# Mutating a minibinder against a Cercospora heterokaryon incompatibility domain-containing protein

Target sequence: MLFQYAQLGSDAIRLIRFHARTTSNELHVTLEHQARYWEPDVRYFALSCQPAGQDVDRQGVILNGRTRMIDFNAWSALADAAKTSKENDRYWLNALCVNQQDKTEVMEQHRQLRQIYAGAEKVILRLHSHNDAQASGDLANKAQAYIDQAADGEALLQSKKLIVVLDEQERELDANDLKDVSRAIRESL

Starting binder: SLTEEQKDLITSILMNIYIAAQFGDVDRVDELEKEYNVEKPKISDKAIRHFDGWVARLKEEAKANA

Predicted structure:
Amino acid sequence: MLFQYAQLGSDAIRLIRFHARTTSNELHVTLEHQARYWEPDVRYFALSCQPAGQDVDRQGVILNGRTRMIDFNAWSALADAAKTSKENDRYWLNALCVNQQDKTEVMEQHRQLRQIYAGAEKVILRLHSHNDAQASGDLANKAQAYIDQAADGEALLQSKKLIVVLDEQERELDANDLKDVSRAIRESL
Amino acid sequence: SLTEEQKDLITSILMNIYIAAQFGDVDRVDELEKEYNVEKPKISDKAIRHFDGWVARLKEEAKANA
């Protein structure tokens, strides 16, 4: 039986946590429904990543006991999170937390993206340089990701803590500095 | 005058240049500068002078961080 999403309220999100069976080669996650990002006891990390190219094989995650194939870069972000995940850690990942087959849900979740990222304890944004990515498609993917995230880019800047990963290097960007830079840009336009 | 959508786009391009410069990604800064140049005719001459200067500084910062 294929995995099926339960209905999601218009003001709710789904979160995932790692099951104890998770290994470095086999990701097992539980999908939790109806979280409210504005509630003070709701704590989660948001994972953001560029899509992999079409010629990159998708990877399987065991979601609530059922295999679901996801984009390789989404899988890699999840695999990295699994390495340091603690018992009470929860994650938001668009590829798994949003039912991509439900256009109404996709639209509603996109409308809340700023609040979803702002509600996260931190956001981890994975980028790939052209040097570590696949041939000719990698440069286009990186340029497209920067440009396509115009709306997502502003949402990412609302995060409490933004970790940017480029080619396995992490840098914490200070969200207050980013907000100040964004404001200065807009004031100068 | 600029619409909010136009402001969002131009702000995002310039913010991405800033972020790429922090990572020392010189090639990415150069590509994003091309996108900024496409949008330049939409903003005032005063803003162009300001942002041209800022982008030039970010390009030097990217080289230093490379």
């Amino acid at each position: 039986m294929l995995f099926q999403y339960a209905q999601l309220g218009s003001d709710a999100i789904r979160l995932i946590r790692f099951h104890a069976r998770t290994t470095s080669n086999e990701l097992h996650v539980t999908l939790e429904h109806q979280a409210r990002y504005w509630e003070p006891d709701v704590r989660y990390f948001a994972l953001s990543c560029q899509p992999a190219g079409q010629d990159v094989d998708r990877q399987g995650v065991i979601l609530n006991g059922r295999t679901r194939m996801i984009d390789f870069n989404a899988w890699s972000a999840l695999a990295d999170a699994a390495k340091t995940s603690k018992e009470n850690d929860r994650y938001w990942l668009n590829a798994l937390c949003v039912n991509q087959q439900d256009k109404t849900e996709v639209m509603e979740q996109h409308r809340q993206l700023r609040q979803i990222y702002a509600g996260a304890e931190k956001v981890i944004l994975r980028l790939h340089s052209h040097n570590d990515a696949q041939a000719s498609g990698d440069l286009a993917n990186k340029a497209q990701a920067y440009i396509d995230q115009a709306a997502d880019g502003e949402a990412l800047l609302q995060s409490k803590k933004l970790i940017v990963v480029l080619d396995e290097q992490e840098r914490e960007l200070d969200a207050n500095d980013l907000k100040d830079v964004s404001r200065a840009i807009r004031e100068s336009l | 005058s600029l619409t909010e959508e136009q402001k969002d786009l131009i702000t995002s391009i310039l913010m991405n240049i800033y972020i790429a410069a922090q990572f020392g990604d010189v090639d990415r800064v150069d590509e994003l500068e091309k996108e900024y140049n496409v949008e330049k005719p939409k903003i005032s001459d005063k803003a162009i002078r300001h942002f041209d200067g800022w982008v030039a500084r970010l390009k030097e910062e990217a080289k230093a961080n490379a």

The site on this fungal protein is largely helical. The 66-residue binder lays its first helix along target Leu178, Val181, Ile185 and Leu189, with salt bridges to Arg186 at one end and contacts to strand residues Val164, Leu166 and Arg171 at the other.

All structures and shifts in binding here are computed, with no measurement to confirm them. Each mutant is compared with its parent, the best design so far.

## 1. D27S

Binder Asp27, in helix 2, has no lasting contact with the target. The mutant ranks about level with the parent, which stays. The pose moves, but serine finds no partner either, so this charge seems dispensable.

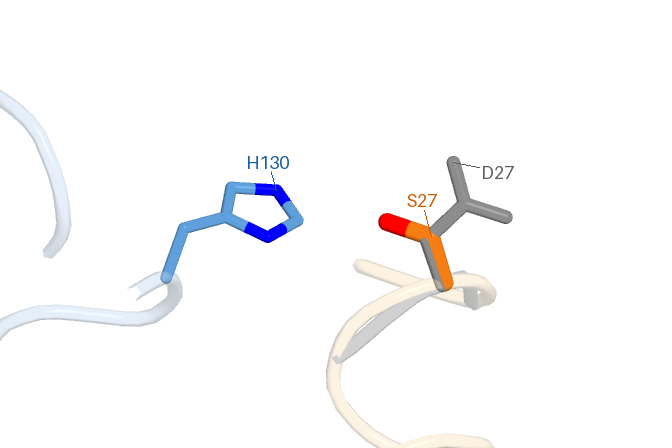
D27S near target His130, with the old side chain gray, the new one orange and target residues blue. The close-ups each come from a single predicted structure, whose polar contacts are dashed; the text goes by what most predictions agree on, which may be fewer bonds.

## 2. D8K + L14I

In binder helix 1, Asp8 forms a salt bridge with target Arg186 and Leu14 rests against Ile185. The pair underperforms in silico and is dropped. No reliable pose emerges. Lysine may repel Arg186, or branched isoleucine may fit poorly; the effects cannot be separated.

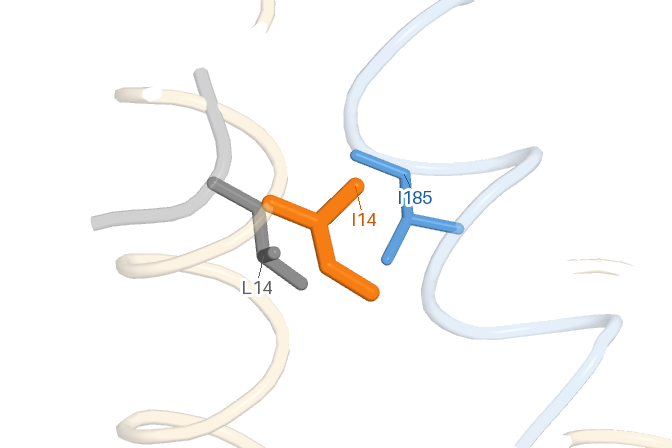
L14I beside target Ile185.

## 3. L2F + F51Y

Binder loop residue Leu2 grazes target Leu189, while Phe51 in helix 3 sits against Ile185, Ser188 and Leu189. This mutant ranks worse, with uncertain placement, and is discarded. A hydroxyl might be unwelcome on that greasy patch, though the bulkier Phe2 could also be responsible.

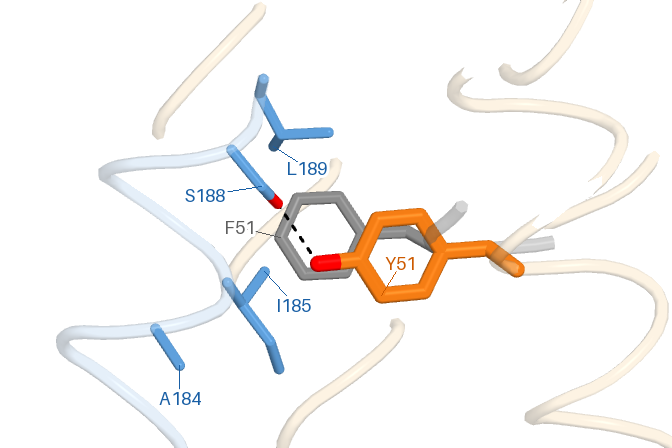
L2F's companion change, F51Y, with target Ile185, Ser188 and Leu189.

## 4. N16P

Asn16 lies midway along binder helix 1 without a stable target contact. Proline here underperforms in silico and is not kept. The model cannot place the binder with confidence, plausibly because proline, lacking a backbone NH, distorts the main binding helix.

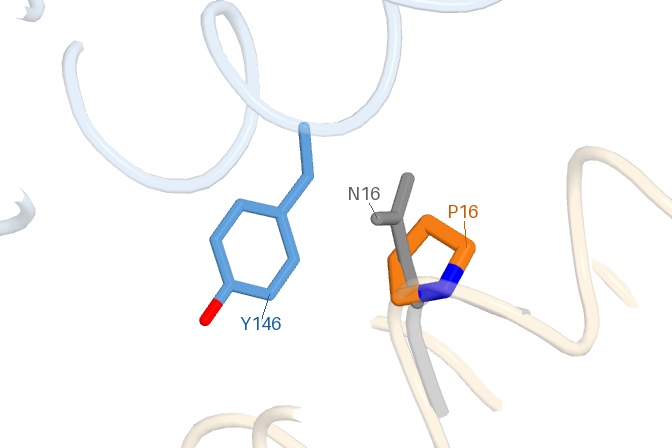
N16P near target Tyr146, overlaid on the parent's pose.

## 5. D25G + E35P

Neither binder Asp25, in a loop, nor Glu35, in helix 2, holds on to the target. Together the changes rank worse, so the parent stands. No dependable pose is found. Glycine could loosen the loop, or proline could disrupt the helix.

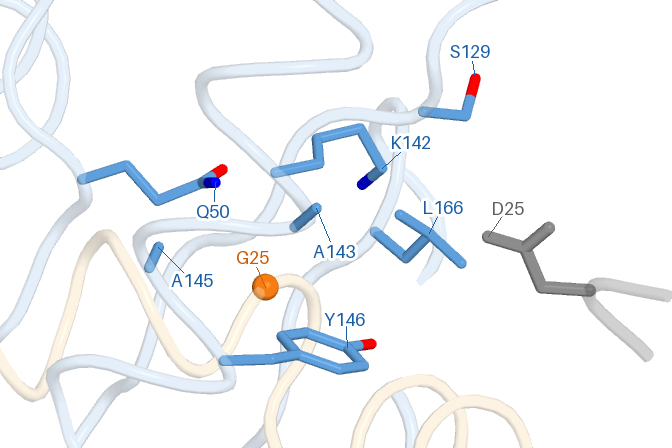
D25G overlaid on the parent's pose, with target residues including Lys142, Tyr146 and Leu166.

## 6. E4L

Glu4, early in binder helix 1, pairs with target Arg186. The ranking is essentially unchanged, and glutamate stays. Leucine only brushes Arg186, while binder Phe23 picks up target Leu139 and binder Arg28 hydrogen-bonds to Asn141. Those gains may offset the lost salt bridge, or Asp8 may suffice.

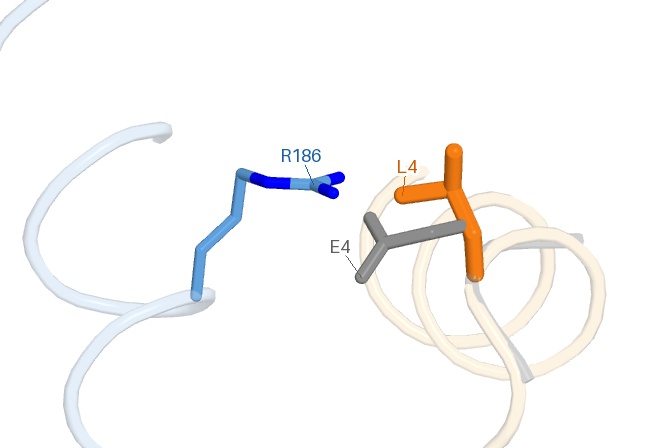
E4L beside target Arg186.

## 7. D25F

Binder Asp25, which has no regular partner, now changes alone. The mutant ties with the parent and is set aside. Phenylalanine reaches target Ser136 and Leu166, and binder Met15 adds Gln144, but this extra packing brings no predicted benefit.

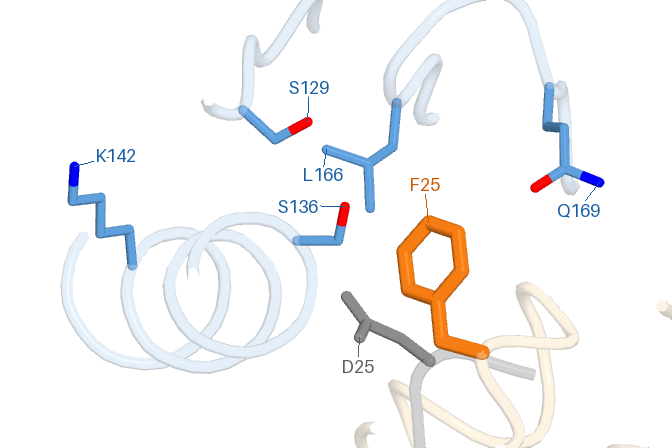
D25F with target Ser136, Leu166 and Gln169.

## 8. I19N

Ile19 in binder helix 1 makes no persistent target contact. Asparagine performs comparably in silico and is not adopted. It meets target Ala140 in a shifted pose. Binder Tyr18 trades packing on Leu178 for a hydrogen bond to Asp177, while binder Gln22 loses Arg171 and Phe23 loses Val164. Gains and losses seem to cancel.

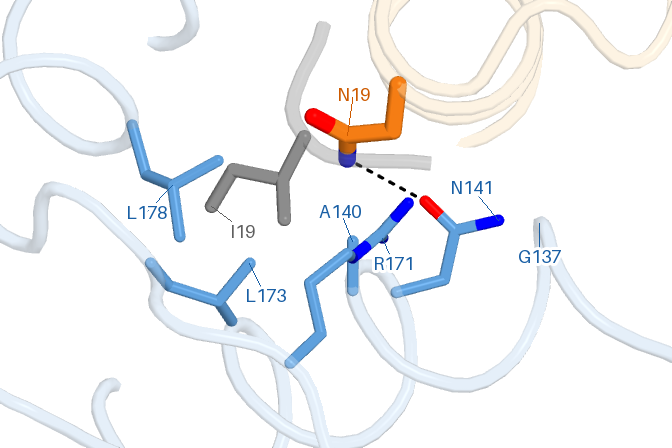
I19N among target Ala140, Arg171 and Leu178.

## 9. I10R

Binder Ile10, in helix 1, leans on target Leu189. Arginine ranks worse and is rejected. The complex has no trustworthy pose, probably because a long, charged side chain suits this hydrophobic contact poorly.

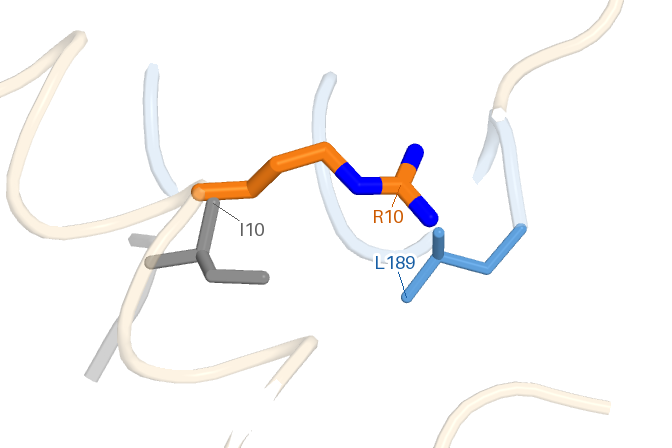
I10R beside target Leu189.

## 10. E31P

Glu31 in binder helix 2 does not consistently touch the target. The mutant ranks much like the parent, which is retained. Proline makes no contact either; perhaps this part of helix 2 tolerates distortion better than the middle of helix 1.

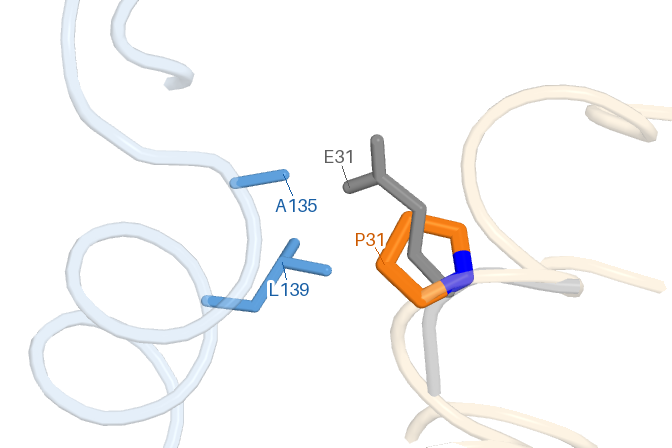
E31P near target Ala135 and Leu139.

## 11. D25K

The unpartnered binder loop residue Asp25 becomes lysine. This mutant outperforms the parent in silico and replaces it. The pose shifts, with Lys25 lying against target Leu166 and hydrogen-bonding to Gln169. Phenylalanine also reached Leu166 without benefit, so the polar tip likely matters, as may a positive charge near target Asp167.

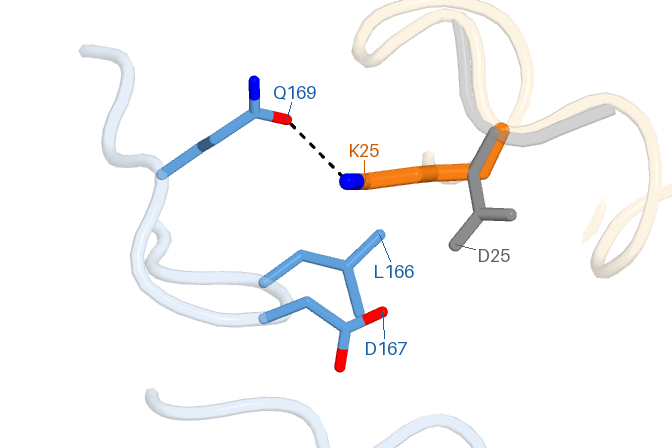
D25K with target Leu166, Asp167 and Gln169.

## 12. E31N

Binder Glu31 still lacks a firm contact in the D25K parent. Asparagine ranks better and is carried forward. It has no steady partner itself, but binder Arg28 now packs against target Leu166. The benefit looks indirect, and charge removal may not be the whole story, since proline gave no gain in the earlier parent.

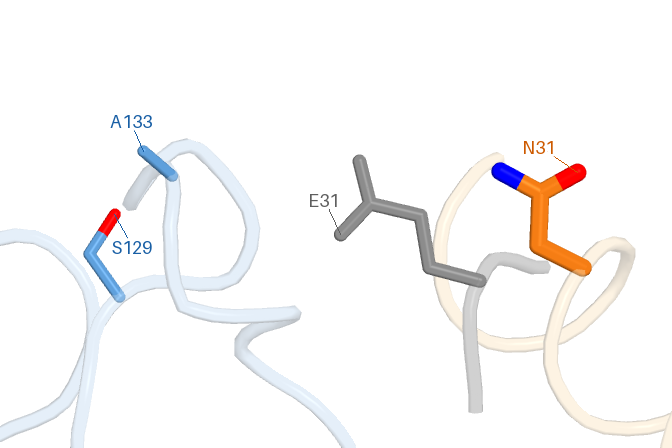
E31N near target Ser129 and Ala133.

## 13. Q22D + E35M

Gln22 in binder helix 1 makes a backbone hydrogen bond to target Arg171 and touches Leu173; Glu35 in helix 2 has no settled contact. The pair outperforms the parent in silico by a wide margin and becomes the new parent.

Asp22 keeps the backbone bond, while Met35 settles against target Lys142, Ala143 and Tyr146. Binder Leu9 also gains Ala143 and Ile147, and Leu2 gains Leu189. Covering another target helix with nonpolar side chains is a plausible explanation, but an acid near Arg171 could help too, and neither change is tested alone.

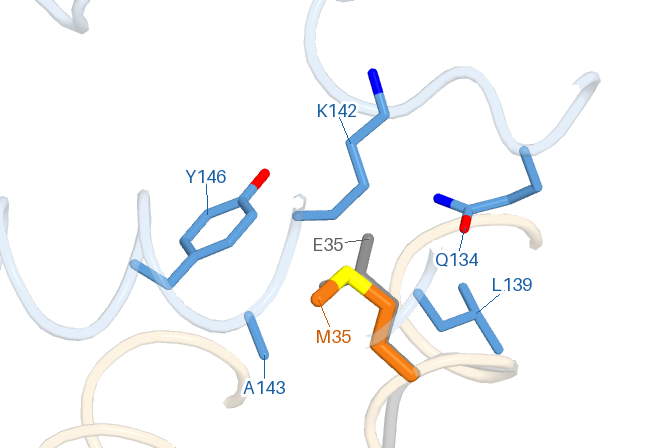
E35M with target Lys142, Ala143 and Tyr146.

## 14. N31E

Binder Asn31 now skims target Asp132 and Gln134. Restoring glutamate ranks worse, so asparagine remains. Glu31 just reaches target His130, and binder Arg28 loses its salt bridge to Asp132. Binder Leu2 and Glu5 also lose contacts, although Ile19 and Lys25 gain some. Glutamate may be repelled by Asp132 or compete for Arg28.

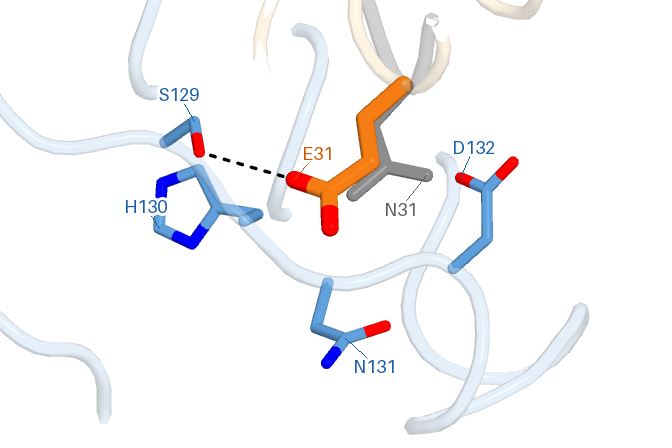
N31E near target His130 and Asp132.

## 15. D22Y + N31Y

Binder Asp22 holds target Arg171 through a backbone bond, and Asn31 lightly touches Asp132 and Gln134. The double mutant ranks far worse and is dropped. Tyr22 keeps the bond and packs against Arg171 and Leu173, while Tyr31 meets Asp132. However, binder Leu2, Glu5 and Asp8 lose target Leu189, Ile147 and Ala150, respectively. Either ring might lever the start of helix 1 away.

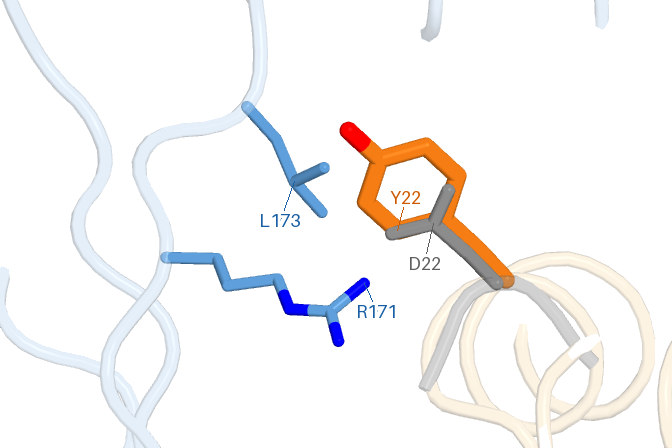
D22Y with target Arg171 and Leu173.

## 16. E5D

Glu5 in binder helix 1 lies against target Ile147. The result is a draw in silico, leaving the parent in place. Aspartate keeps that contact, suggesting that the extra methylene matters little.

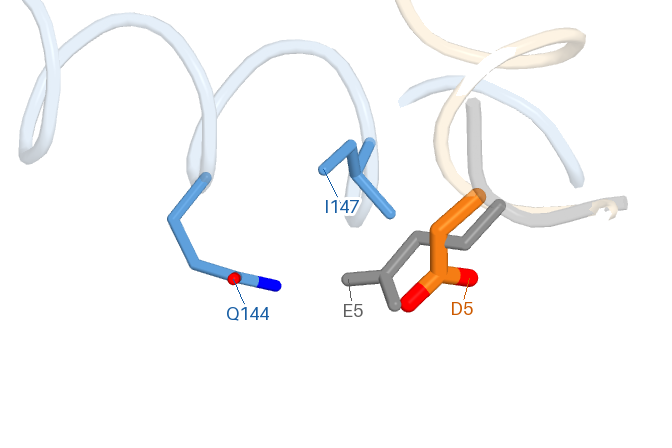
E5D near target Gln144 and Ile147.

## 17. F23M

Phe23, at the end of binder helix 1, nestles among target Val164, Leu166, Gln169 and Arg171. Methionine underperforms heavily in silico and is not kept. It retains the last three and adds a backbone hydrogen bond to Gln169, but loses Val164. Binder Asp22 also trades its bond to Arg171 for simple packing. A flexible chain probably cannot fill this pocket as a flat ring does.

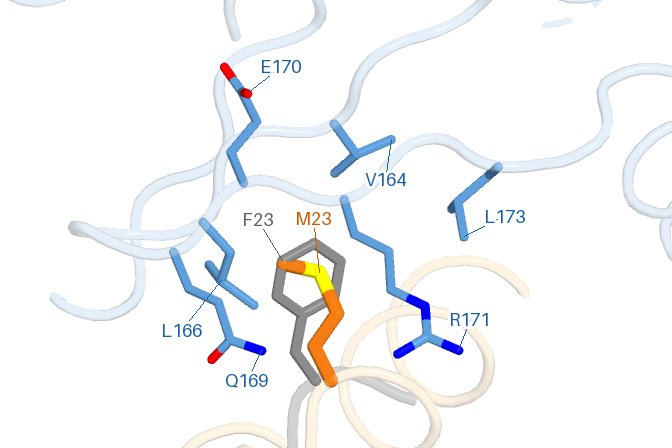
F23M among target Val164, Leu166, Gln169 and Arg171.

## The best design

The design from mutant 13 carries Q22D + D25K + E31N + E35M. It ranks far better than the start, and its interface is predicted with confidence.

Final binder: SLTEEQKDLITSILMNIYIAADFGKVDRVDNLEKMYNVEKPKISDKAIRHFDGWVARLKEEAKANA

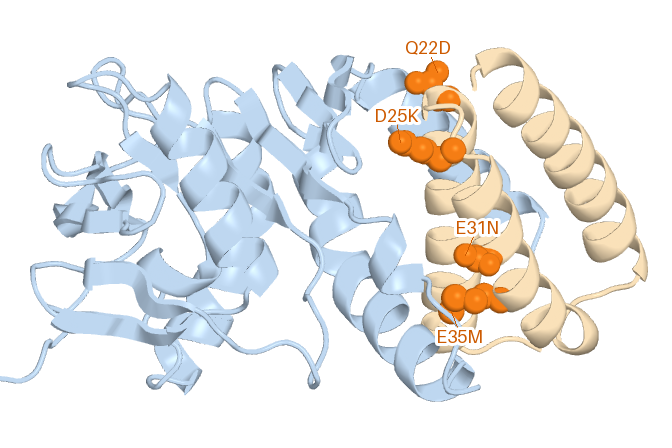
The final complex, with the target pale blue, the binder pale orange and the changed side chains as orange spheres.

## What this target wants

The predictions favor hydrophobic cover of the target surface from Leu178 to Leu189, supplied by binder Ile10, Leu14, Met15, Tyr18, Phe51 and Trp54. Acids at binder positions 4 and 8 pair with target Arg186, though Glu4 is replaceable in the starting design.

At the target's strands, they favor an aromatic ring at binder position 23, a backbone bond from position 22 to Arg171, and lysine at 25, which in the final model engages both Gln169 and Asp167. Small, neutral Asn31 is preferred near target Asp132, the partner of binder Arg28. Nonpolar Leu9, Leu32 and Met35 cover the target helix bearing Ala143, Tyr146 and Ile147, although Met35's gain comes only together with Asp22.

On the binder, the predictions argue against arginine at 10, proline at 16, methionine at 23, glutamate at 31, and tyrosines together at 22 and 31. Added local packing alone is a poor guide, since it can come with no predicted gain or with lost contacts elsewhere.